Biochemist: An arginine on this target, a Fido domain-containing protein from Leifsonia, sits among hydrogen bonds from a helix and a loop of the minibinder. What surrounds it?

The target sequence is: MTLEESFLVITAVHGGNPLDYVRDTVLLQSALDRPTATLFGRDAYPDVYAKGAALLHSLLRNHALLDGNKRTGWIICALFFRLNGYEEHYDEDAMFDTILAIAEGELQEVGDIAQRLSVWFTPVVRG

The starting binder is: MDKKTRMKVAMFDGALGDDPPPDDETIAYIIAELEEKIENPKSDRDRETAQFLLDIVKAYKNR

The predicted pose of the binder on its target:
């Protein structure tokens, strides 16, 4: 995920200049970079659901935005899966509960988050 | 409204306790900007990003 892609999401959510809604661009970039993080030349998050979970967790916890962290964070996460060839199938109540649990600090483990995402995002079947 | 459209509306609709979504005039502007990006994309990735966001914003507008 690039900073420019996140800015397009922020513009779609708020309708204004995305820089007016960003508290800390370094924190935003840090969150967007988590899916590509490496350790000893290997992916820190080798599974796409782990990558998405790390991204979502950082967006909801890092407070990089002045407002709209939950909505923007979720849409960025969903865009990440779409750009990786996934489609969304989620129950909106379960999605809201999960986002709130992450934001409130009740759900912190990347593995647990990834498992929930795996129910909601599945690979697009090519015909 | 089908399930996939309702899911897109829910993603956009600020039920998560954030600020409310933009007003109708701002939504119309956002749609026009996204449509231009789809017509003149820098890459297939940029087109797909703009299309993803356009689908969500249009679903919300037409709810």
């Amino acid at each position: 995920m690039t900073l420019e892609e996140s800015f397009l999401v922020i513009t779609a959510v708020h309708g204004g200049n995305p820089l007016d809604y960003v508290r800390d661009t370094v924190l935003l970039q840090s969150a967007l970079d988590r899916p590509t993080a490496t350790l000893f030349g290997r992916d820190a998050y080798p599974d796409v659901y782990a990558k998405g979970a790390a991204l979502l967790h950082s967006l909801l916890r890092n407070h990089a935005l002045l407002d709209g962290n939950k909505r923007t964070g979720w849409i960025i996460c969903a865009l990440f899966f779409r750009l990786n060839g996934y489609e969304e199938h989620y129950d909106e109540d379960a999605m809201f509960d999960t986002i709130l649990a992450i934001a409130e600090g009740e759900l912190q483990e990347v593995g647990d988050i990834a498992q929930r995402l795996s129910v909601w995002f599945t690979p697009v079947v090519r015909g | 409204m089908d399930k996939k459209t309702r899911m897109k509306v829910a993603m956009f609709d600020g039920a998560l306790g954030d600020d409310p979504p933009p007003d109708d005039e701002t939504i119309a502007y956002i749609i026009a900007e996204l449509e231009e990006k789809i017509e003149n994309p820098k890459s297939d990735r940029d087109r797909e990003t703009a299309q993803f966001l356009l689908d969500i914003v249009k679903a919300y507008k037409n709810r």

Structural biologist: That is target Arg71, near the start of a helix. The binder's first helix and the following loop cover it and reach target Trp74 and Phe96, while the second and third helices lie against target Leu8, Ala12 and Leu79. Every structure and outcome here is a computed view of the interface, with no laboratory measurement behind it.

Biochemist: Call the best design so far the parent. What do Asp13Ser and Leu16Val do to the starting binder?

Structural biologist: Asp13 only grazes target Arg71, while Leu16 rests against target Lys70, Arg71, Phe96 and Ile99. The pair is predicted to improve binding, and both mutations carry forward. Val16 has no lasting contact, but binder Asp19 gains a backbone hydrogen bond to target Gly68, and binder Asp18 and Asp19 no longer crowd target Asp67. Reduced charge repulsion may outweigh the lost packing.

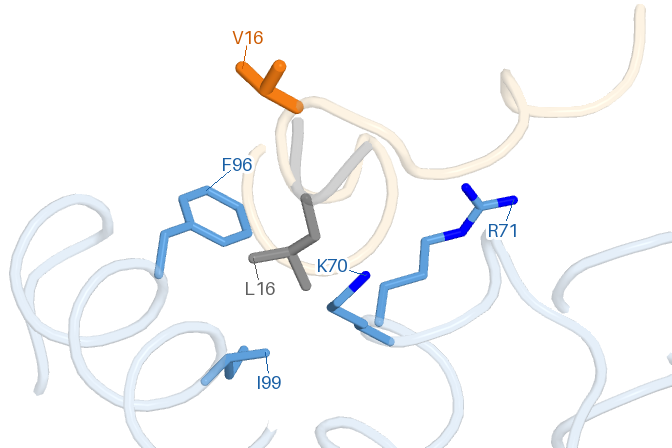
Leu16Val, with the old side chain gray, the new one orange, and target Lys70, Arg71, Phe96 and Ile99 blue. In every panel, a dashed line is a polar contact in that particular model; the text follows the consensus of the predictions, so the two can differ.

Biochemist: What about Pro22Thr with Thr49Val?

Structural biologist: Pro22 touches target Val13, and Thr49, in the third helix, touches target Leu79. This design is predicted to bind more weakly, so the parent stays. Val49 adds target Glu5 and Leu83, but Thr22 loses contact and the bond from binder Asp19 to target Gly68 disappears. Proline's rigidity may help organize the loop.

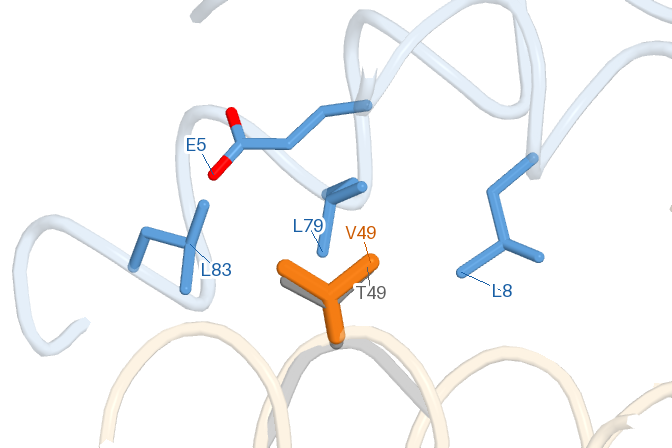
Thr49Val beside target Glu5, Leu8, Leu79 and Leu83.

Biochemist: And Ser13Asp with Pro20Asp?

Structural biologist: Both old loop residues just brush target Arg71. The mutations are expected to reduce affinity and are dropped. Neither aspartate engages that arginine more closely, and binder Asp18 and Asp19 again approach target Asp67. The loop probably tolerates extra negative charge poorly.

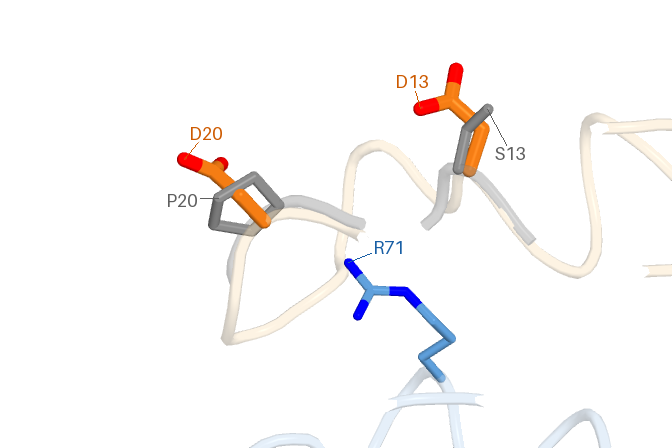
Ser13Asp and Pro20Asp with target Arg71.

Biochemist: How do Phe12Asn and Thr26Asn fare?

Structural biologist: Phe12, in the first helix, touches target Val13 and bonds to Arg71 through its backbone; Thr26, in the second, meets target Gly15. The design is predicted to bind far more weakly and is set aside. Both asparagines largely disengage, and the binder shifts, losing first-helix contacts with target Tyr90 and Glu92. Removing a hydrophobic anchor at position 12 could explain this, though either mutation may contribute.

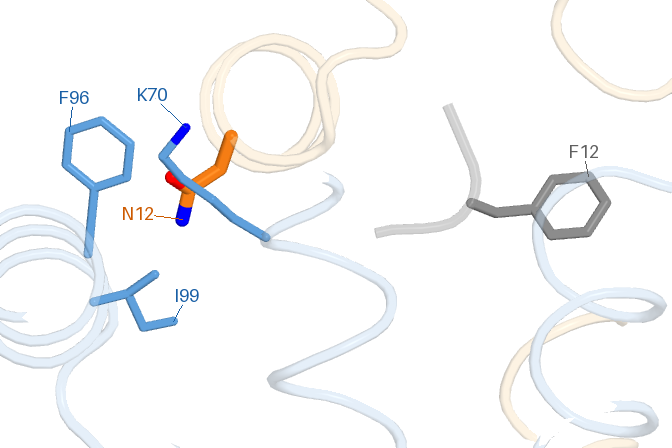
Phe12Asn, with the old binder overlaid on the new pose, and target Lys70, Phe96 and Ile99.

Biochemist: What happens with Phe12Leu and Asp19Gly?

Structural biologist: Phe12 lies against target Val13, and the Asp19 backbone bonds to target Gly68 and Arg71. Together the mutations are expected to enhance affinity, making this the parent. Leu12 keeps the phenylalanine's contacts, Gly19 keeps the Arg71 bond, and binder Val16 now reaches target Lys70 and Phe96. Leucine seems sufficient for packing, while glycine removes a charge and may let the loop settle.

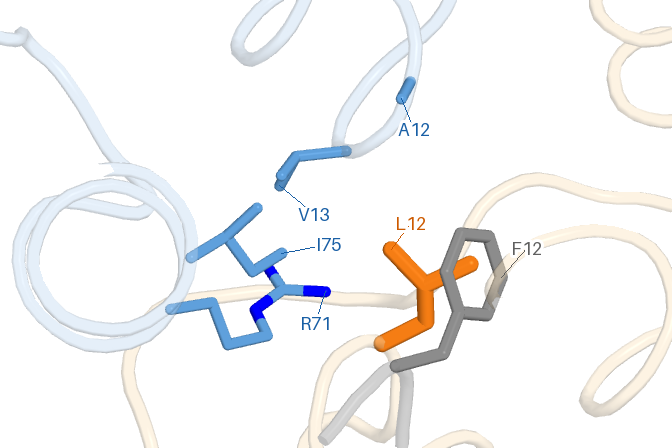
Phe12Leu among target Ala12, Val13, Arg71 and Ile75.

Biochemist: What about Ala10Leu with Lys37Trp?

Structural biologist: Ala10, in the first helix, sits against target Glu92 and Phe96; Lys37, in the second, touches target Leu8. The pair is predicted to impair binding severely and is not kept. Leu10 retains its partners and Trp37 adds target Glu4, while binder Met7 loses target Asp91. Extra bulk may be awkward, but the contacts do not explain so large a drop.

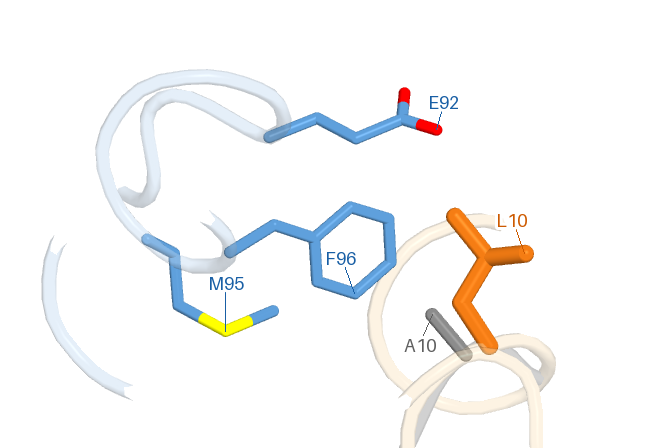
Ala10Leu beside target Glu92, Met95 and Phe96.

Biochemist: And Ala10Tyr with Leu12Asp?

Structural biologist: Ala10 meets target Glu92 and Phe96, and Leu12 meets target Val13 and Arg71. Predicted binding is much weaker, so the parent stands. Tyr10 contacts target Ile75 instead, Asp12 lies near the like-charged target Glu92, and binder Arg6 loses its salt bridge to that glutamate. Bulk and charge together probably disturb the first helix's fit.

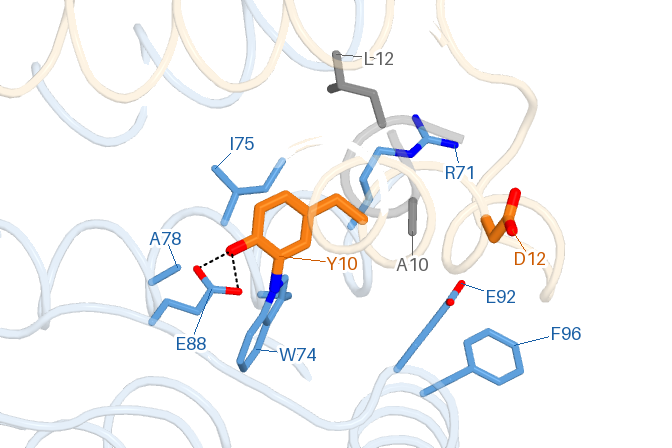
Ala10Tyr and Leu12Asp with target residues including Arg71, Ile75, Glu92 and Phe96.

Biochemist: What do Arg6Lys and Val16Asp do?

Structural biologist: Arg6 pairs with target Glu92, and Val16 touches target Lys70 and Phe96. These mutations are expected to reduce affinity sharply and are discarded. Lys6 makes no stable contact, Asp16 only skims Lys70, and the binder shifts. Lysine may lack arginine's reach, and a carboxylate likely suits the aromatic patch poorly.

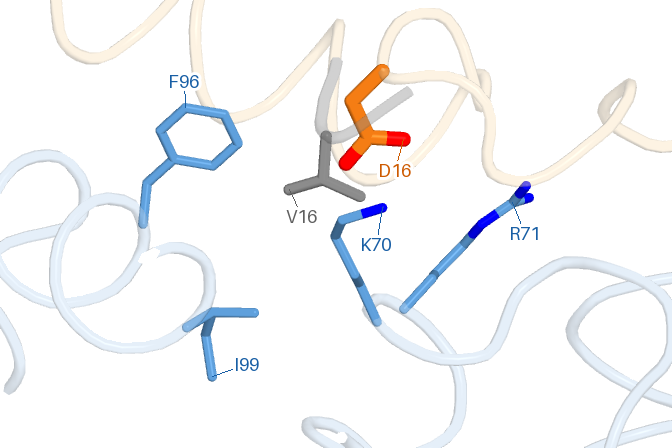
Val16Asp with target Lys70, Arg71, Phe96 and Ile99.

Biochemist: How about Val16Leu with Asp46Ile?

Structural biologist: Val16 touches target Lys70 and Phe96, while Asp46, in the third helix, sits near the similarly negative target Glu5. This design is predicted to bind more tightly and becomes the parent. The restored Leu16 adds target Arg71, Ile99 and Leu100, and Ile46 lies against target Glu4 and Leu8. Fuller packing and relief of repulsion are both plausible causes.

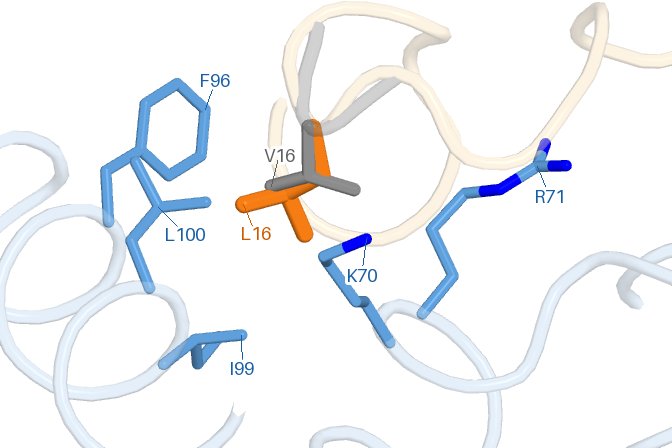
Val16Leu among target Lys70, Arg71, Phe96, Ile99 and Leu100.

Biochemist: What comes of Ala10Leu with Leu53Tyr?

Structural biologist: Ala10 contacts target Glu92 and Phe96; Leu53, in the third helix, nestles against target Leu8, Val9 and Ala12. A large loss of affinity is predicted, and neither mutation stays. Leu10 loses Glu92, while Tyr53 adds target Ile75 and Leu79 and a hydrogen bond to the target Glu5 backbone. Both sites may prefer smaller residues, since added contacts need not mean a better fit.

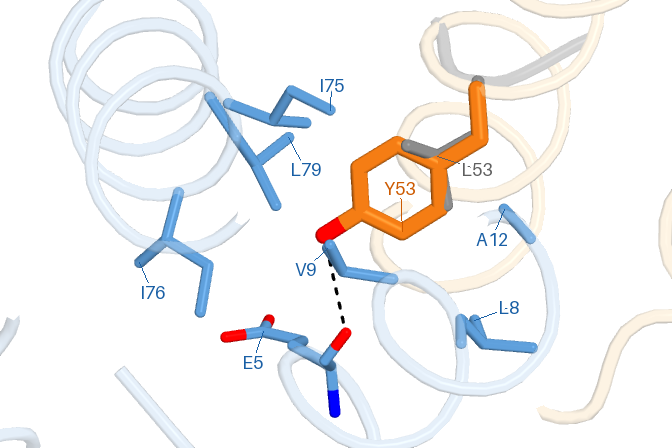
Leu53Tyr with target residues including Glu5, Leu8, Val9, Ala12, Ile75 and Leu79.

Biochemist: And Leu16Phe with Phe52Gln?

Structural biologist: Leu16 fills the patch around target Phe96, and Phe52, in the third helix, covers target Ala78, Leu79 and Arg82. The pair is predicted to impair binding greatly, leaving the parent in place. Phe16 trades target Leu100 for Met95, and binder Leu12 loses its bond to target Arg71. Gln52 hydrogen-bonds to Arg82 but leaves Ala78, perhaps a poor exchange for aromatic packing.

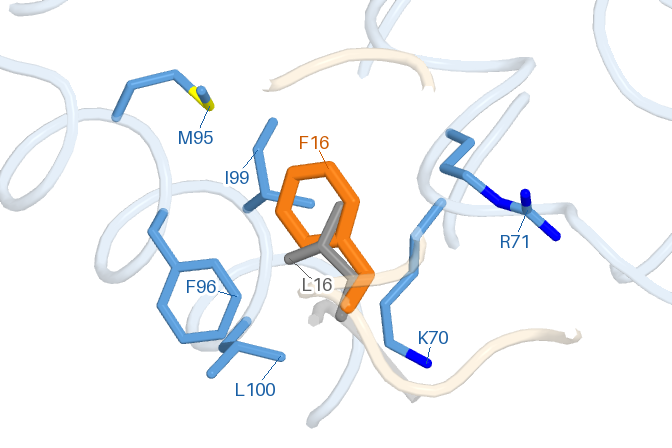
Leu16Phe among target Lys70, Arg71, Met95, Phe96, Ile99 and Leu100.

Biochemist: What about Met11Glu and Leu12Arg?

Structural biologist: Met11 lies on target Trp74 and Ile75, and Leu12 on target Val13. This design is expected to bind far more weakly and is dropped. Neither new residue holds a contact, and the salt bridge from binder Arg6 to target Glu92 goes too. Charged side chains probably favor water over this hydrophobic surface.

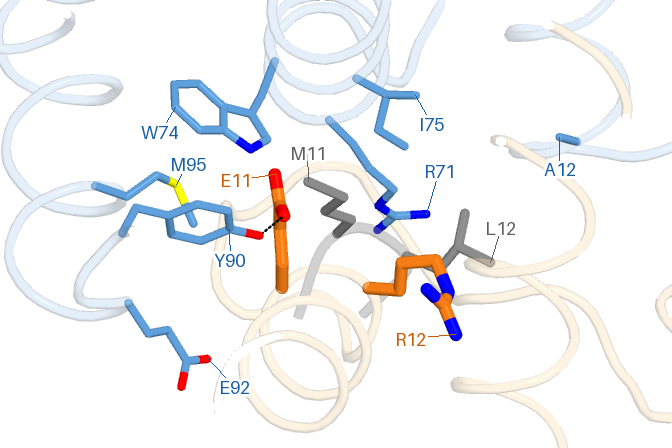
Met11Glu and Leu12Arg with target residues including Arg71, Trp74, Ile75 and Glu92.

Biochemist: How do Ile46Ser and Leu53Tyr fare?

Structural biologist: Ile46 touches target Glu4 and Leu8, and Leu53 touches target Leu8, Val9 and Ala12. The mutations are expected to reduce affinity greatly, so the parent remains. Ser46 disengages, while Tyr53 again reaches target Glu5, Ile75 and Leu79 but now leaves Ala12. Both designs with Tyr53 fare badly, which casts suspicion on it, although lost packing at position 46 could also matter.

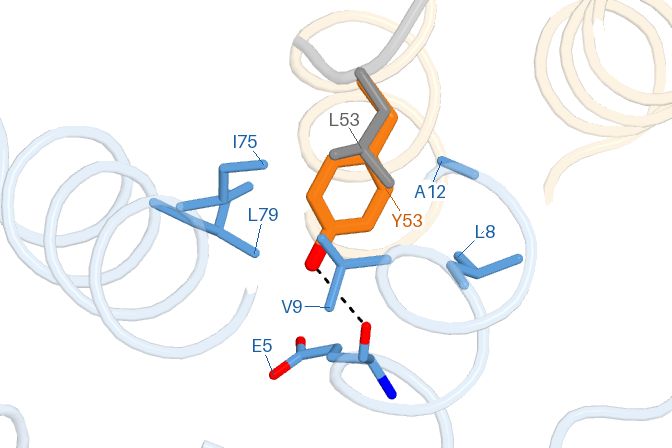
Leu53Tyr beside target Glu5, Leu8, Val9, Ala12, Ile75 and Leu79.

Biochemist: What do Ser13Arg and Asp44Glu do?

Structural biologist: Ser13 grazes target Arg71, and Asp44, in the third helix, has no regular partner. The pair is predicted to impair binding and is not retained. Arg13 forms a salt bridge with target Glu92, and Glu44 remains unengaged. These contacts leave the decline unexplained.

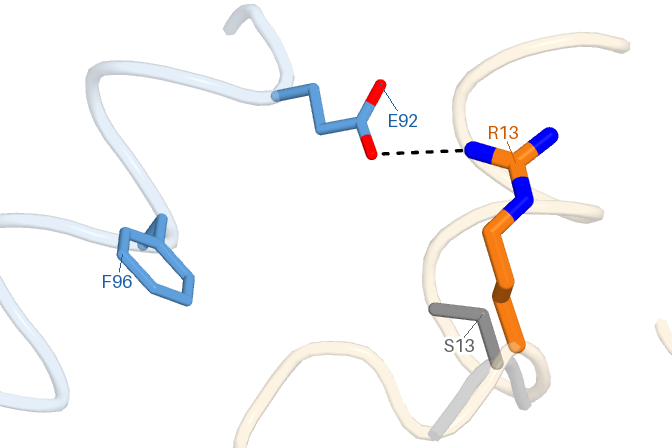
Ser13Arg with target Glu92 and Phe96.

Biochemist: And Gly19Pro with Lys37Ile?

Structural biologist: The Gly19 backbone bonds to target Arg71, and Lys37 leans on target Leu8. Much weaker binding is predicted, so both mutations are dropped. Pro19 keeps the bond and touches target Asp67, while Ile37 scarcely reaches Leu8. Binder Asp18 gains a salt bridge to target Lys70 but nears Asp67 and loses hydrogen bonds to target Gly68, Asn69 and Arg71. Proline's restricted backbone may distort the loop.

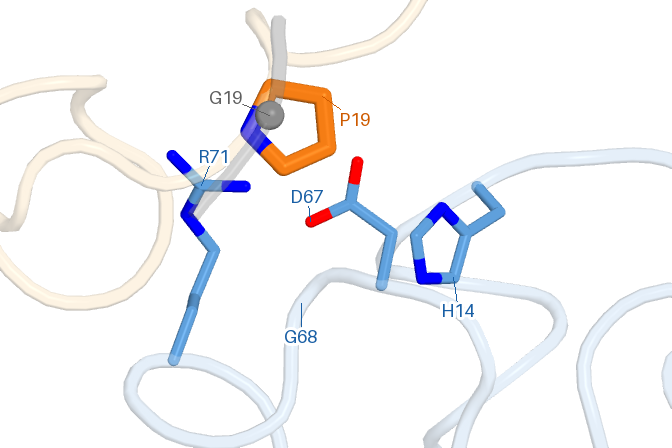
Gly19Pro beside target His14, Asp67, Gly68 and Arg71.

Biochemist: What about Ala15Ile with Lys42Thr?

Structural biologist: Both sit in loops, Ala15 against target Phe96 and Lys42 in a salt bridge with target Glu4. Predicted binding is about the same, and the parent is kept. Ile15 still touches Phe96, Thr42 hydrogen-bonds to Glu4, and binder Ile46 adds target Glu5. Keeping the same partners may explain the tolerance.

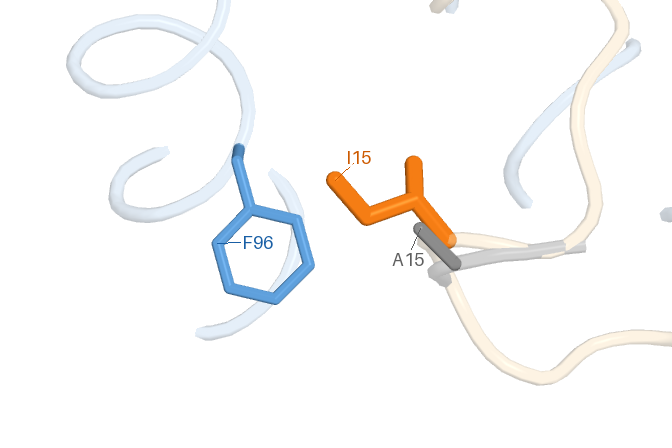
Ala15Ile with target Phe96.

Biochemist: What happens with Leu16Phe and Glu48Ala?

Structural biologist: Leu16 occupies the patch around target Phe96, and Glu48, in the third helix, touches target Leu83. Affinity is expected to be essentially unchanged, so the parent stays. Phe16 keeps leucine's partners and adds target Trp74, Ala48 hardly reaches Leu83, and binder Leu12 again loses its bond to target Arg71. Phenylalanine seems acceptable here, which points toward Phe52Gln in the earlier pairing without isolating it.

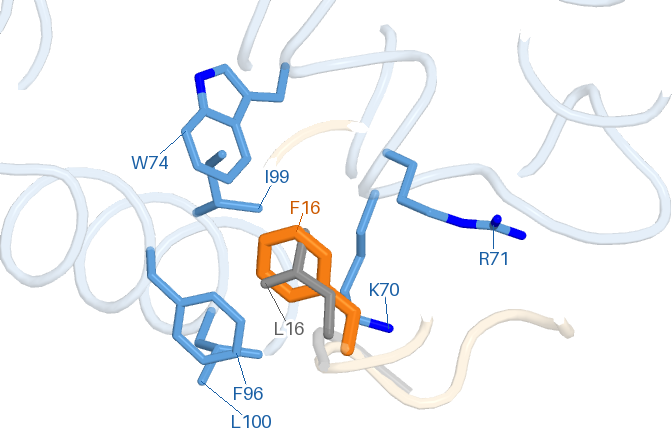
Leu16Phe among target Lys70, Arg71, Trp74, Phe96, Ile99 and Leu100.

Biochemist: Which design comes out best overall?

Structural biologist: The one carrying Phe12Leu, Asp13Ser, Asp19Gly and Asp46Ile, with Leu16 as in the start. It is predicted to bind far more tightly than the starting binder, and its interface is modelled with confidence.

Its sequence is: MDKKTRMKVAMLSGALGDGPPPDDETIAYIIAELEEKIENPKSDRIRETAQFLLDIVKAYKNR

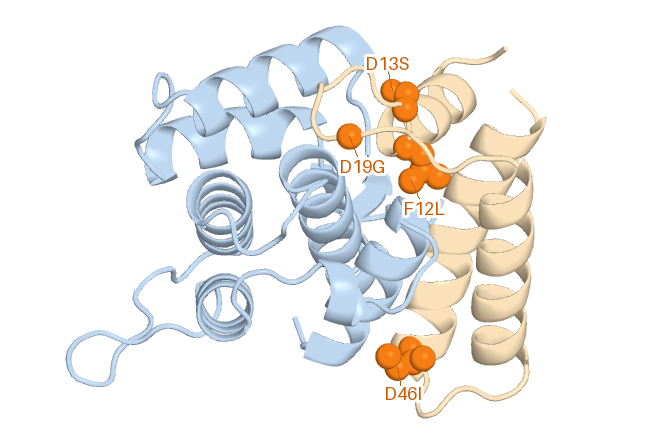
The whole final complex, with the target pale blue, the binder pale orange and side chains that differ from the start as orange spheres.

Biochemist: So what does this target want from a binder?

Structural biologist: The predictions favor hydrophobic packing on either side of a hydrogen-bonded loop, though paired mutations make each position's role an inference. In the first helix, they favor Arg6 opposite target Glu92, a small Ala10, and nonpolar Met11 and Leu12 against target Trp74, Ile75 and Val13. In the loop, leucine or phenylalanine at 16 suits the patch around target Phe96, while Asp18 bonds to the target backbone from Gly68 to Arg71 and pairs with that arginine, accompanied by small, neutral binder Ser13 and Gly19. In the third helix, Ile46, Phe52 and Leu53 cover the surface around target Leu8 and Leu79.

The predictions disfavor extra acidic residues near target Asp67 or Glu5, polar replacements for the hydrophobic anchors, larger side chains at binder positions 10 and 53, and proline at 19. Both designs that replace binder Lys37 also fare badly, so the predictions support leaving it in place.